Scientist: The target is a DinI family protein from Photobacterium.

Target sequence: MRIELMLNKLNLSDVHFSKIDDEFNRRVLMNWPDANIRVRLGGGNNLTVLGGFADDKERVETLLQDMFDEADDWLYNDHDMY

Starting antibody Fv, with heavy (HC) and light (LC) chains each numbered sequentially: VH: QVQLQESGPGLVKPSETLSLTCTVSGFLVFLANKHWVRQAPGKGLEWLGVIDMFGKTNYNTPFTSRLTISVDTSKNQFSLKLSSVTAADTAVYYCARDTSSTFLHWGQGTLVTVSS VL: EIVLTQSPDFQSVTPKEKVTITCRASQSNHKKLHWYQQKPDQSPKLLIKHADELQSGIPSRFSGSGSGTDFTLTINSLEAEDAATYYCQQSSKYPLTFGQGTKLEIK

Backbone model:
Amino acid sequence: MRIELMLNKLNLSDVHFSKIDDEFNRRVLMNWPDANIRVRLGGGNNLTVLGGFADDKERVETLLQDMFDEADDWLYNDHDMY
Amino acid sequence: QVQLQESGPGLVKPSETLSLTCTVSGFLVFLANKHWVRQAPGKGLEWLGVIDMFGKTNYNTPFTSRLTISVDTSKNQFSLKLSSVTAADTAVYYCARDTSSTFLHWGQGTLVTVSS
Amino acid sequence: EIVLTQSPDFQSVTPKEKVTITCRASQSNHKKLHWYQQKPDQSPKLLIKHADELQSGIPSRFSGSGSGTDFTLTINSLEAEDAATYYCQQSSKYPLTFGQGTKLEIK
Repeated sequence: MRIELMLNKLNLSDVHFSKIDDEFNRRVLMNWPDANIRVRLGGGNNLTVLGGFADDKERVETLLQDMFDEADDWLYNDHDMY
Repeated sequence: QVQLQESGPGLVKPSETLSLTCTVSGFLVFLANKHWVRQAPGKGLEWLGVIDMFGKTNYNTPFTSRLTISVDTSKNQFSLKLSSVTAADTAVYYCARDTSSTFLHWGQGTLVTVSS
Repeated sequence: EIVLTQSPDFQSVTPKEKVTITCRASQSNHKKLHWYQQKPDQSPKLLIKHADELQSGIPSRFSGSGSGTDFTLTINSLEAEDAATYYCQQSSKYPLTFGQGTKLEIK
């Protein structure tokens, strides 16, 4: 299964991007250990899921929602974000 | 520290469009689930809708034809527009962010009165 | 739509007493039920998340229980500052919904 996550580059620091890349990889590989994962910057937010079962995109979307629901634990623990 | 603050006109005429902006700090608006909730004077809380990180919206049933929630990533803001307002739309309007599927962080609220 | 019905609507209570507020859901929401406190002219404040998890910074006299359709908020040894309106809210299904509220007053 190949998963590509594009994130809006506007207002996204290199530190935040690195944390998102690490956390998304960690969570995806817990559920799909053989997944190929690419996180990249672009003009907006987009998720692509190729190869796998029909509802895998929905499952990855749910994983992303949970991940960002918990962002204060892993993304915003930098004092520079206050 | 996460902060949300509503802004916009406190008085709106009937049949016009109510327009509010939520300015946020301490999180990236485009990565969060962003909600609007209102409370008519002396009444309970009413969820209006949400916009997610992909721009997908879900609106409470009574508002599906009148409500628009949008995001301005460059300003770290999100907005509410409610068209064709009546006196029944008089309320305190809150913006809120999802945290662990809850509303941990709320704006302070802004009263909008619909009156001639 | 999941309708949340709180009981009682109003309660006048003496300090140091135990207070129990119930929330009944029209459909199962598992543990996706949350409790908020709202004082006059203030934003709602999260007390309990996921039916029984105490939010950080909330006094331990507050607790929650339940799963499915029947949920309870308990205030053990009420204090004067606990006079407020309390709301339950479900997050299992859109539209998100709140209970009608329970107002607690101090005798």

Colleague: All the structures and binding effects here come from computation rather than measurement.

Scientist: What does HC T99A do?

Colleague: Predicted binding stays about the same, so the starting design remains the running best. Threonine and alanine both only graze target D69 and D72 from CDR-H3, which suggests that this side chain contributes little.

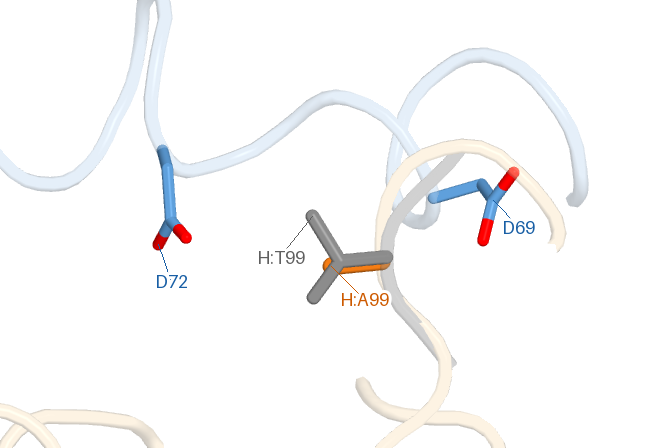
HC T99A near target D69 and D72, with the old side chain gray, the new one orange and target residues blue. These views use one predicted model apiece and draw its polar contacts as dashes; some don't hold up in repeat predictions, and the text doesn't count them.

Scientist: And HC D52E, in CDR-H2?

Colleague: That is a large predicted loss. Aspartate lightly touches target Q65, while glutamate finds no steady partner. HC F30 also trades its backbone hydrogen bond to target N45 for packing, and HC M53 stops resting against N45. The charge is unchanged, so the extra length probably disturbs these neighbours.

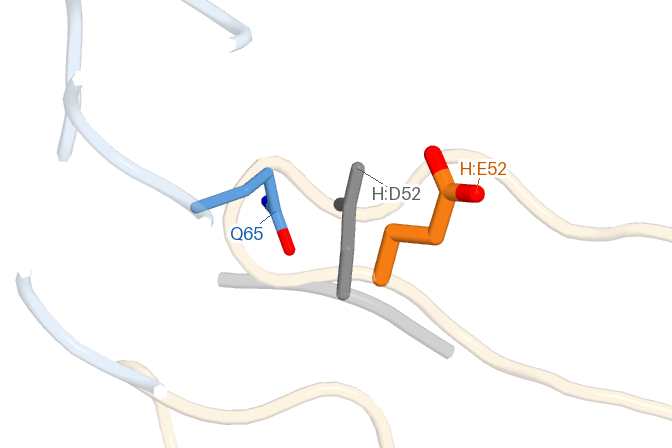
HC D52E beside target Q65.

Scientist: How does HC M53L fare?

Colleague: The modelled interaction is essentially unchanged, and methionine stays. Leucine keeps the backbone hydrogen bond to target N45 and the contact with F68, while shifting its other packing from N45 to Q65. Either hydrophobic side chain seems adequate.

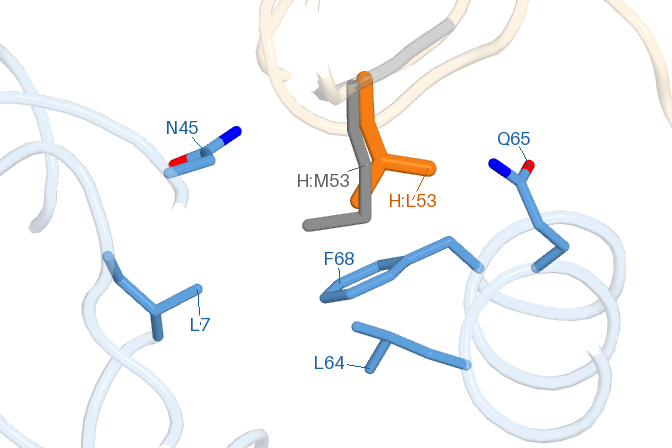
HC M53L among target L7, N45, L64, Q65 and F68.

Scientist: What about reversing a charge with HC D52R?

Colleague: It is predicted to destabilize the complex. Arginine lies against target Q65 more fully than aspartate, but HC F30 and M53 lose their backbone hydrogen bonds to target N45. Longer side chains of either charge appear to unsettle that region.

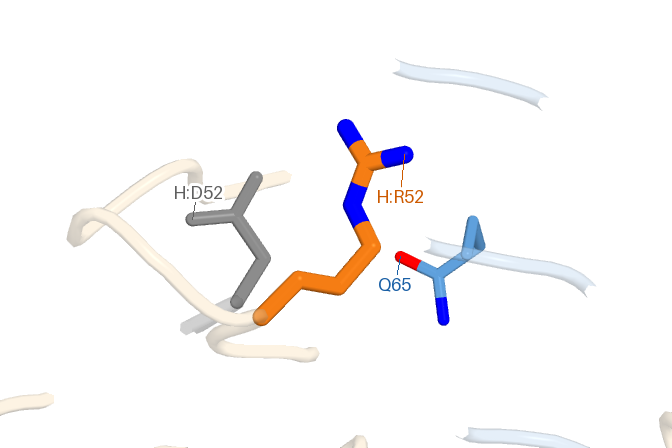
HC D52R beside target Q65.

Scientist: What happens with HC L28P, in CDR-H1?

Colleague: This mutant is far less likely to bind, by the model. Leucine contacts target H16, and its backbone hydrogen-bonds to Y76. With proline, the complex cannot be placed reliably, so there are no new contacts to interpret. Proline lacks a backbone NH and restricts loop shape, either of which might matter.

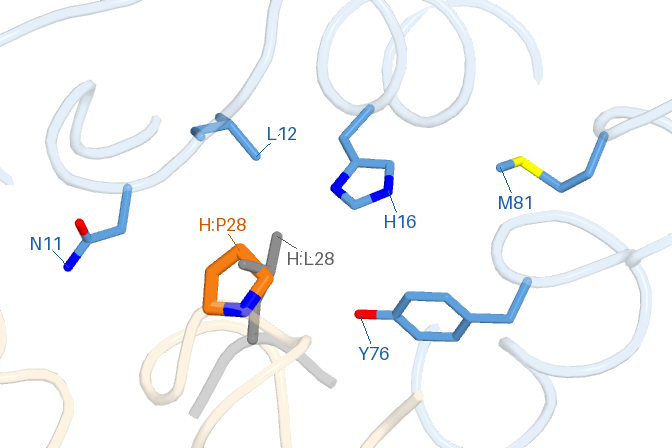
HC L28P with target N11, L12, H16, Y76 and M81.

Scientist: Suppose HC G26E and M53L come together.

Colleague: The pair is predicted to bind worse. Glycine skims target Y76 and M81, whereas glutamate holds no lasting contact. Leucine retains the bond to target N45 and packing with F68. However, HC F27 and L28 leave target Y76 for other contacts, and HC F30 loses its bond to N45. Since M53L alone is neutral, G26E is the likelier cause, perhaps by reshaping CDR-H1.

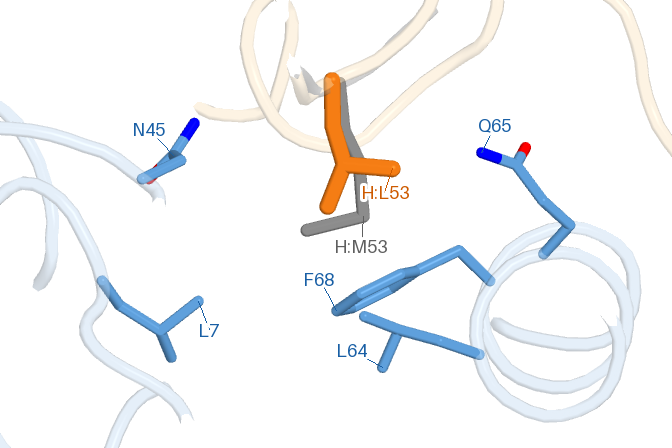
HC M53L, one of this mutant's substitutions, with target N45, L64, Q65 and F68.

Scientist: What does HC K34L give?

Colleague: A predicted gain, and it becomes the running best. Neither lysine nor leucine steadily touches the target, and the only contact change is that HC M53 stops packing against target N45. The contacts don't explain this result.

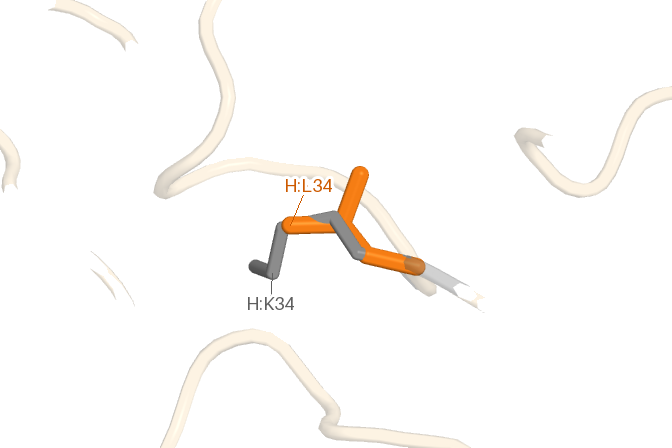
HC K34L, with no target residue close enough to draw.

Scientist: With that carried forward, how about HC F30S?

Colleague: The modelled interaction gets stronger, so serine joins the running best. The ring's contacts with target N8 and L12 disappear, but the backbone hydrogen bond to N45 survives, and HC L28 now settles against target L12. A small side chain may give the loop more room.

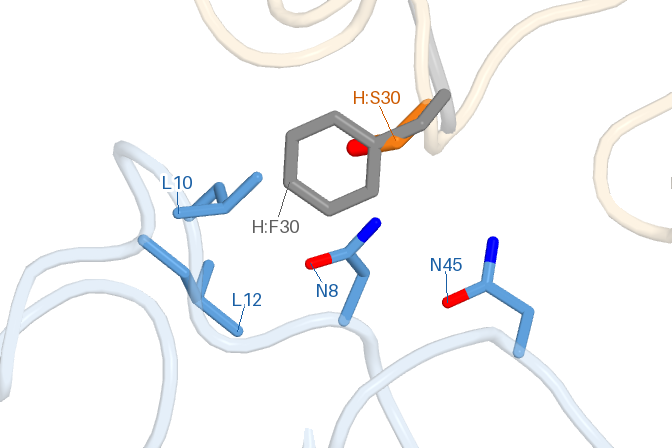
HC F30S near target N8, L10, L12 and N45.

Scientist: And HC S30Y combined with M53L?

Colleague: Together they bring a predicted loss. Both positions keep their backbone bonds to target N45. Tyrosine adds packing with N8 and hydrogen bonds to the N8 and L10 backbones, while leucine adds contacts with L64 and Q65. Yet HC T73, in the framework, loses its hold on target L10 and N11. The ring may displace it, though tyrosine's effect isn't isolated.

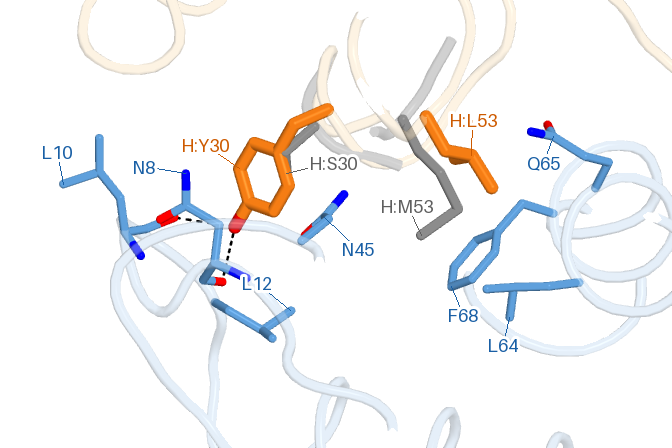
HC S30Y and M53L with target N8, L10, N45, L64, Q65 and F68.

Scientist: What is the effect of HC R97M, in CDR-H3?

Colleague: It is predicted to destabilize the complex severely. Arginine forms a salt bridge with target D72, and neutral methionine has no stable target contact. HC T99 picks up contacts with target F68 and D69, but hydrogen bonds to N11, Q65 and Y76 vanish elsewhere. The salt bridge plausibly helps position the wider interface.

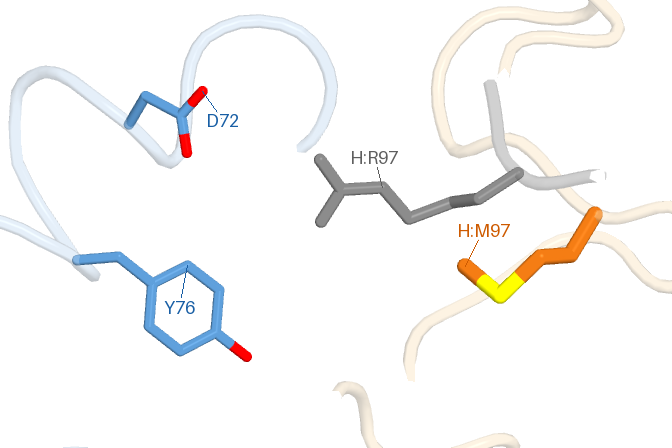
HC R97M near target D72 and Y76.

Scientist: How about HC S30Y with S101K?

Colleague: The modelled interaction gets weaker. Lysine replaces serine's hydrogen bond to target D69 with salt bridges to D66 and D69, and tyrosine again reaches N8 and L10. Meanwhile, HC N33 switches from target Q65 to D69, and HC T73 loses its bond to target N11. Both tyrosine mutants lose that bond, which casts suspicion on the ring, but lysine's own effect is unknown.

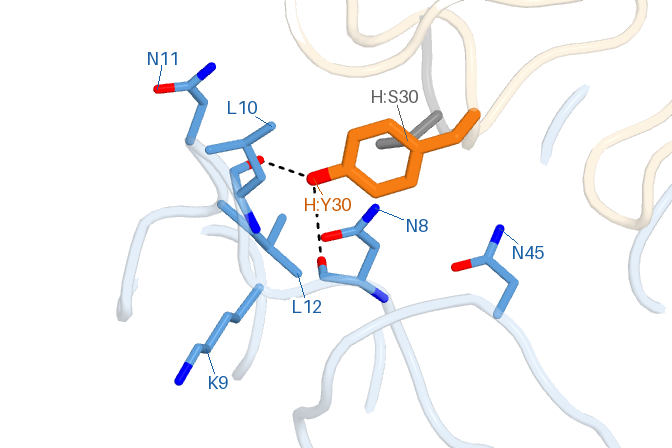
HC S30Y, one of this mutant's substitutions, with target N8, L10, N11 and N45.

Scientist: Does HC L31V change anything?

Colleague: It is predicted to bind about as well, and the running best keeps leucine. Valine also sits against target F68. HC L28 gains contacts with target H16 and Y76, and HC N33 now bonds to the backbone of target Q65. A smaller hydrophobic group appears sufficient.

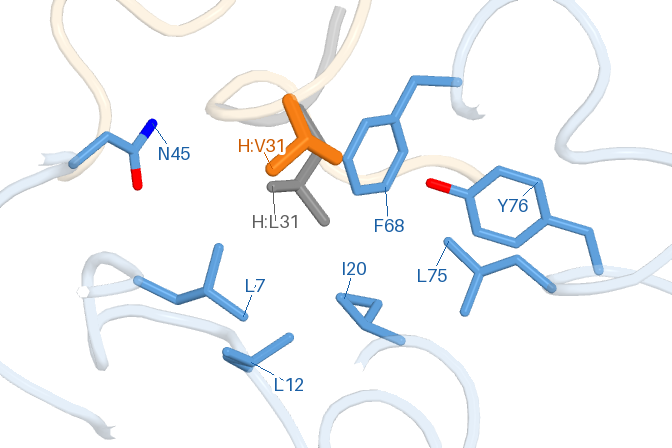
HC L31V among target L12, I20, F68, L75 and Y76.

Scientist: What about HC M53S?

Colleague: That mutant is predicted to bind far worse. Serine keeps the backbone bond to target N45, still touches F68 and adds a hydrogen bond to Q65, so the contacts alone don't account for it. Given that leucine is tolerated by itself, the likely problem is lost hydrophobic bulk.

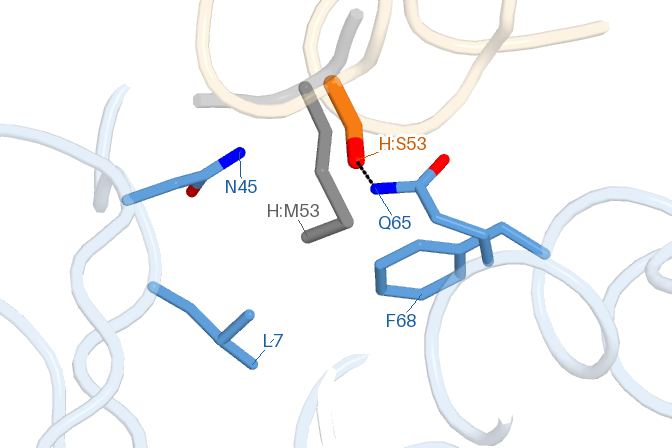
HC M53S with target L7, N45, Q65 and F68.

Scientist: And HC D98Q together with S100R?

Colleague: They are predicted to stabilize the complex, and both enter the running best. Aspartate puts a negative charge near target D69, whereas glutamine hydrogen-bonds to it and rests against it. Arginine keeps serine's backbone pairing with D69, and adds further backbone bonding there, packing with target E70 and a salt bridge to D73. HC D52 also gains a bond to target Q65. Both substitutions seem suited to this acidic helix, but their contributions can't be separated.

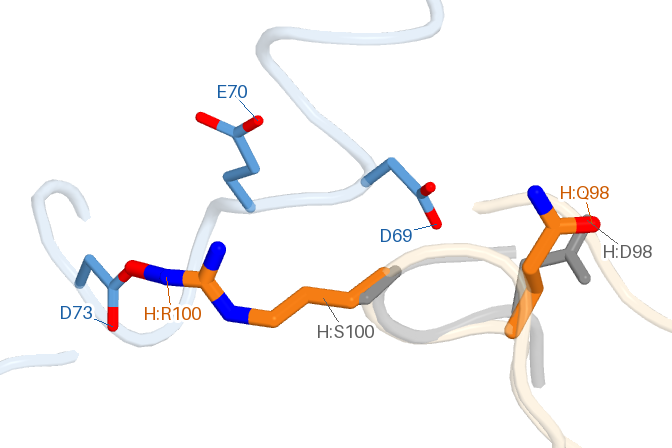
HC D98Q and S100R beside target D69, E70 and D73.

Scientist: What does HC T99A do in this background?

Colleague: There is no appreciable predicted gain or loss, so threonine stays. It brushes target D69 and D72, while alanine brushes only D69. HC Q98 and R100 lose their packing with target D69 and E70, respectively, which suggests that their polar contacts matter more.

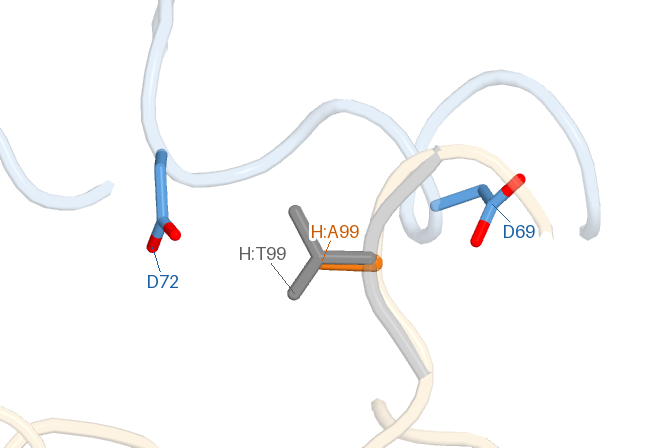
HC T99A near target D69 and D72.

Scientist: And HC L28M?

Colleague: It is about equally likely to bind, by the model, and isn't carried forward. Leucine here lies against target N11 and L12, and methionine against L12, H16 and Y76. Both keep the backbone hydrogen bond to Y76, so the exact packing seems adaptable.

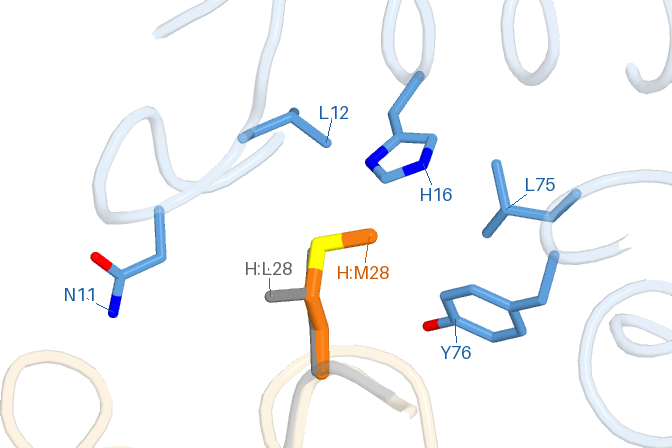
HC L28M with target N11, L12, H16, L75 and Y76.

Scientist: Which design comes out best overall?

Colleague: The one carrying HC F30S, K34L, D98Q and S100R, with the LC unchanged. It is predicted to bind far better than the start, and its interface is modelled with confidence.

Final sequence: VH: QVQLQESGPGLVKPSETLSLTCTVSGFLVSLANLHWVRQAPGKGLEWLGVIDMFGKTNYNTPFTSRLTISVDTSKNQFSLKLSSVTAADTAVYYCARQTRSTFLHWGQGTLVTVSS VL: EIVLTQSPDFQSVTPKEKVTITCRASQSNHKKLHWYQQKPDQSPKLLIKHADELQSGIPSRFSGSGSGTDFTLTINSLEAEDAATYYCQQSSKYPLTFGQGTKLEIK

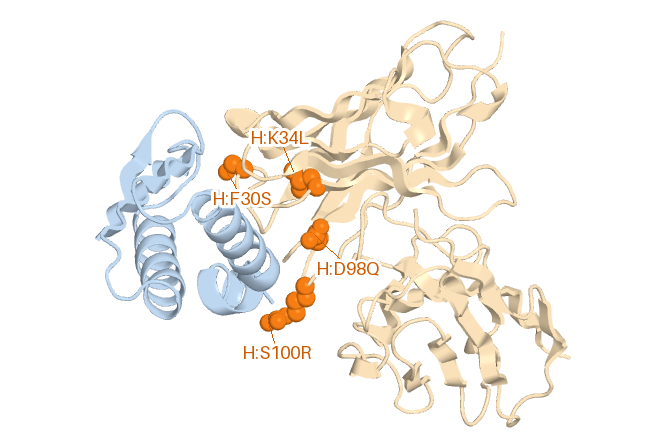
The whole final complex, with the target pale blue, the binder pale orange and side chains that differ from the start as orange spheres.

Scientist: So what does this target want from a binder?

Colleague: The predictions favor an interface carried by the HC. Facing the target's acidic helix, they favor arginine at HC 97 for D72 and, as a pair, neutral glutamine at HC 98 for D69 and arginine at HC 100 for D73. Target F68 is best met by hydrophobic residues: leucine or valine at HC 31, and methionine or leucine at HC 53. HC F54 covers target N45 to L47 and L64, though no substitution tests it.

They also favor leucine or methionine at HC 28, a small residue at HC 30, the short aspartate at HC 52 and, for unclear reasons, leucine at HC 34. They argue against proline at HC 28, longer charged residues at HC 52, serine at HC 53 and losing the HC 97 salt bridge, and more tentatively against glutamate at HC 26 and aromatic rings at HC 30. Extra side-chain contacts tend to bring no predicted benefit when backbone hydrogen bonds to target N11, N45 or Y76 are lost.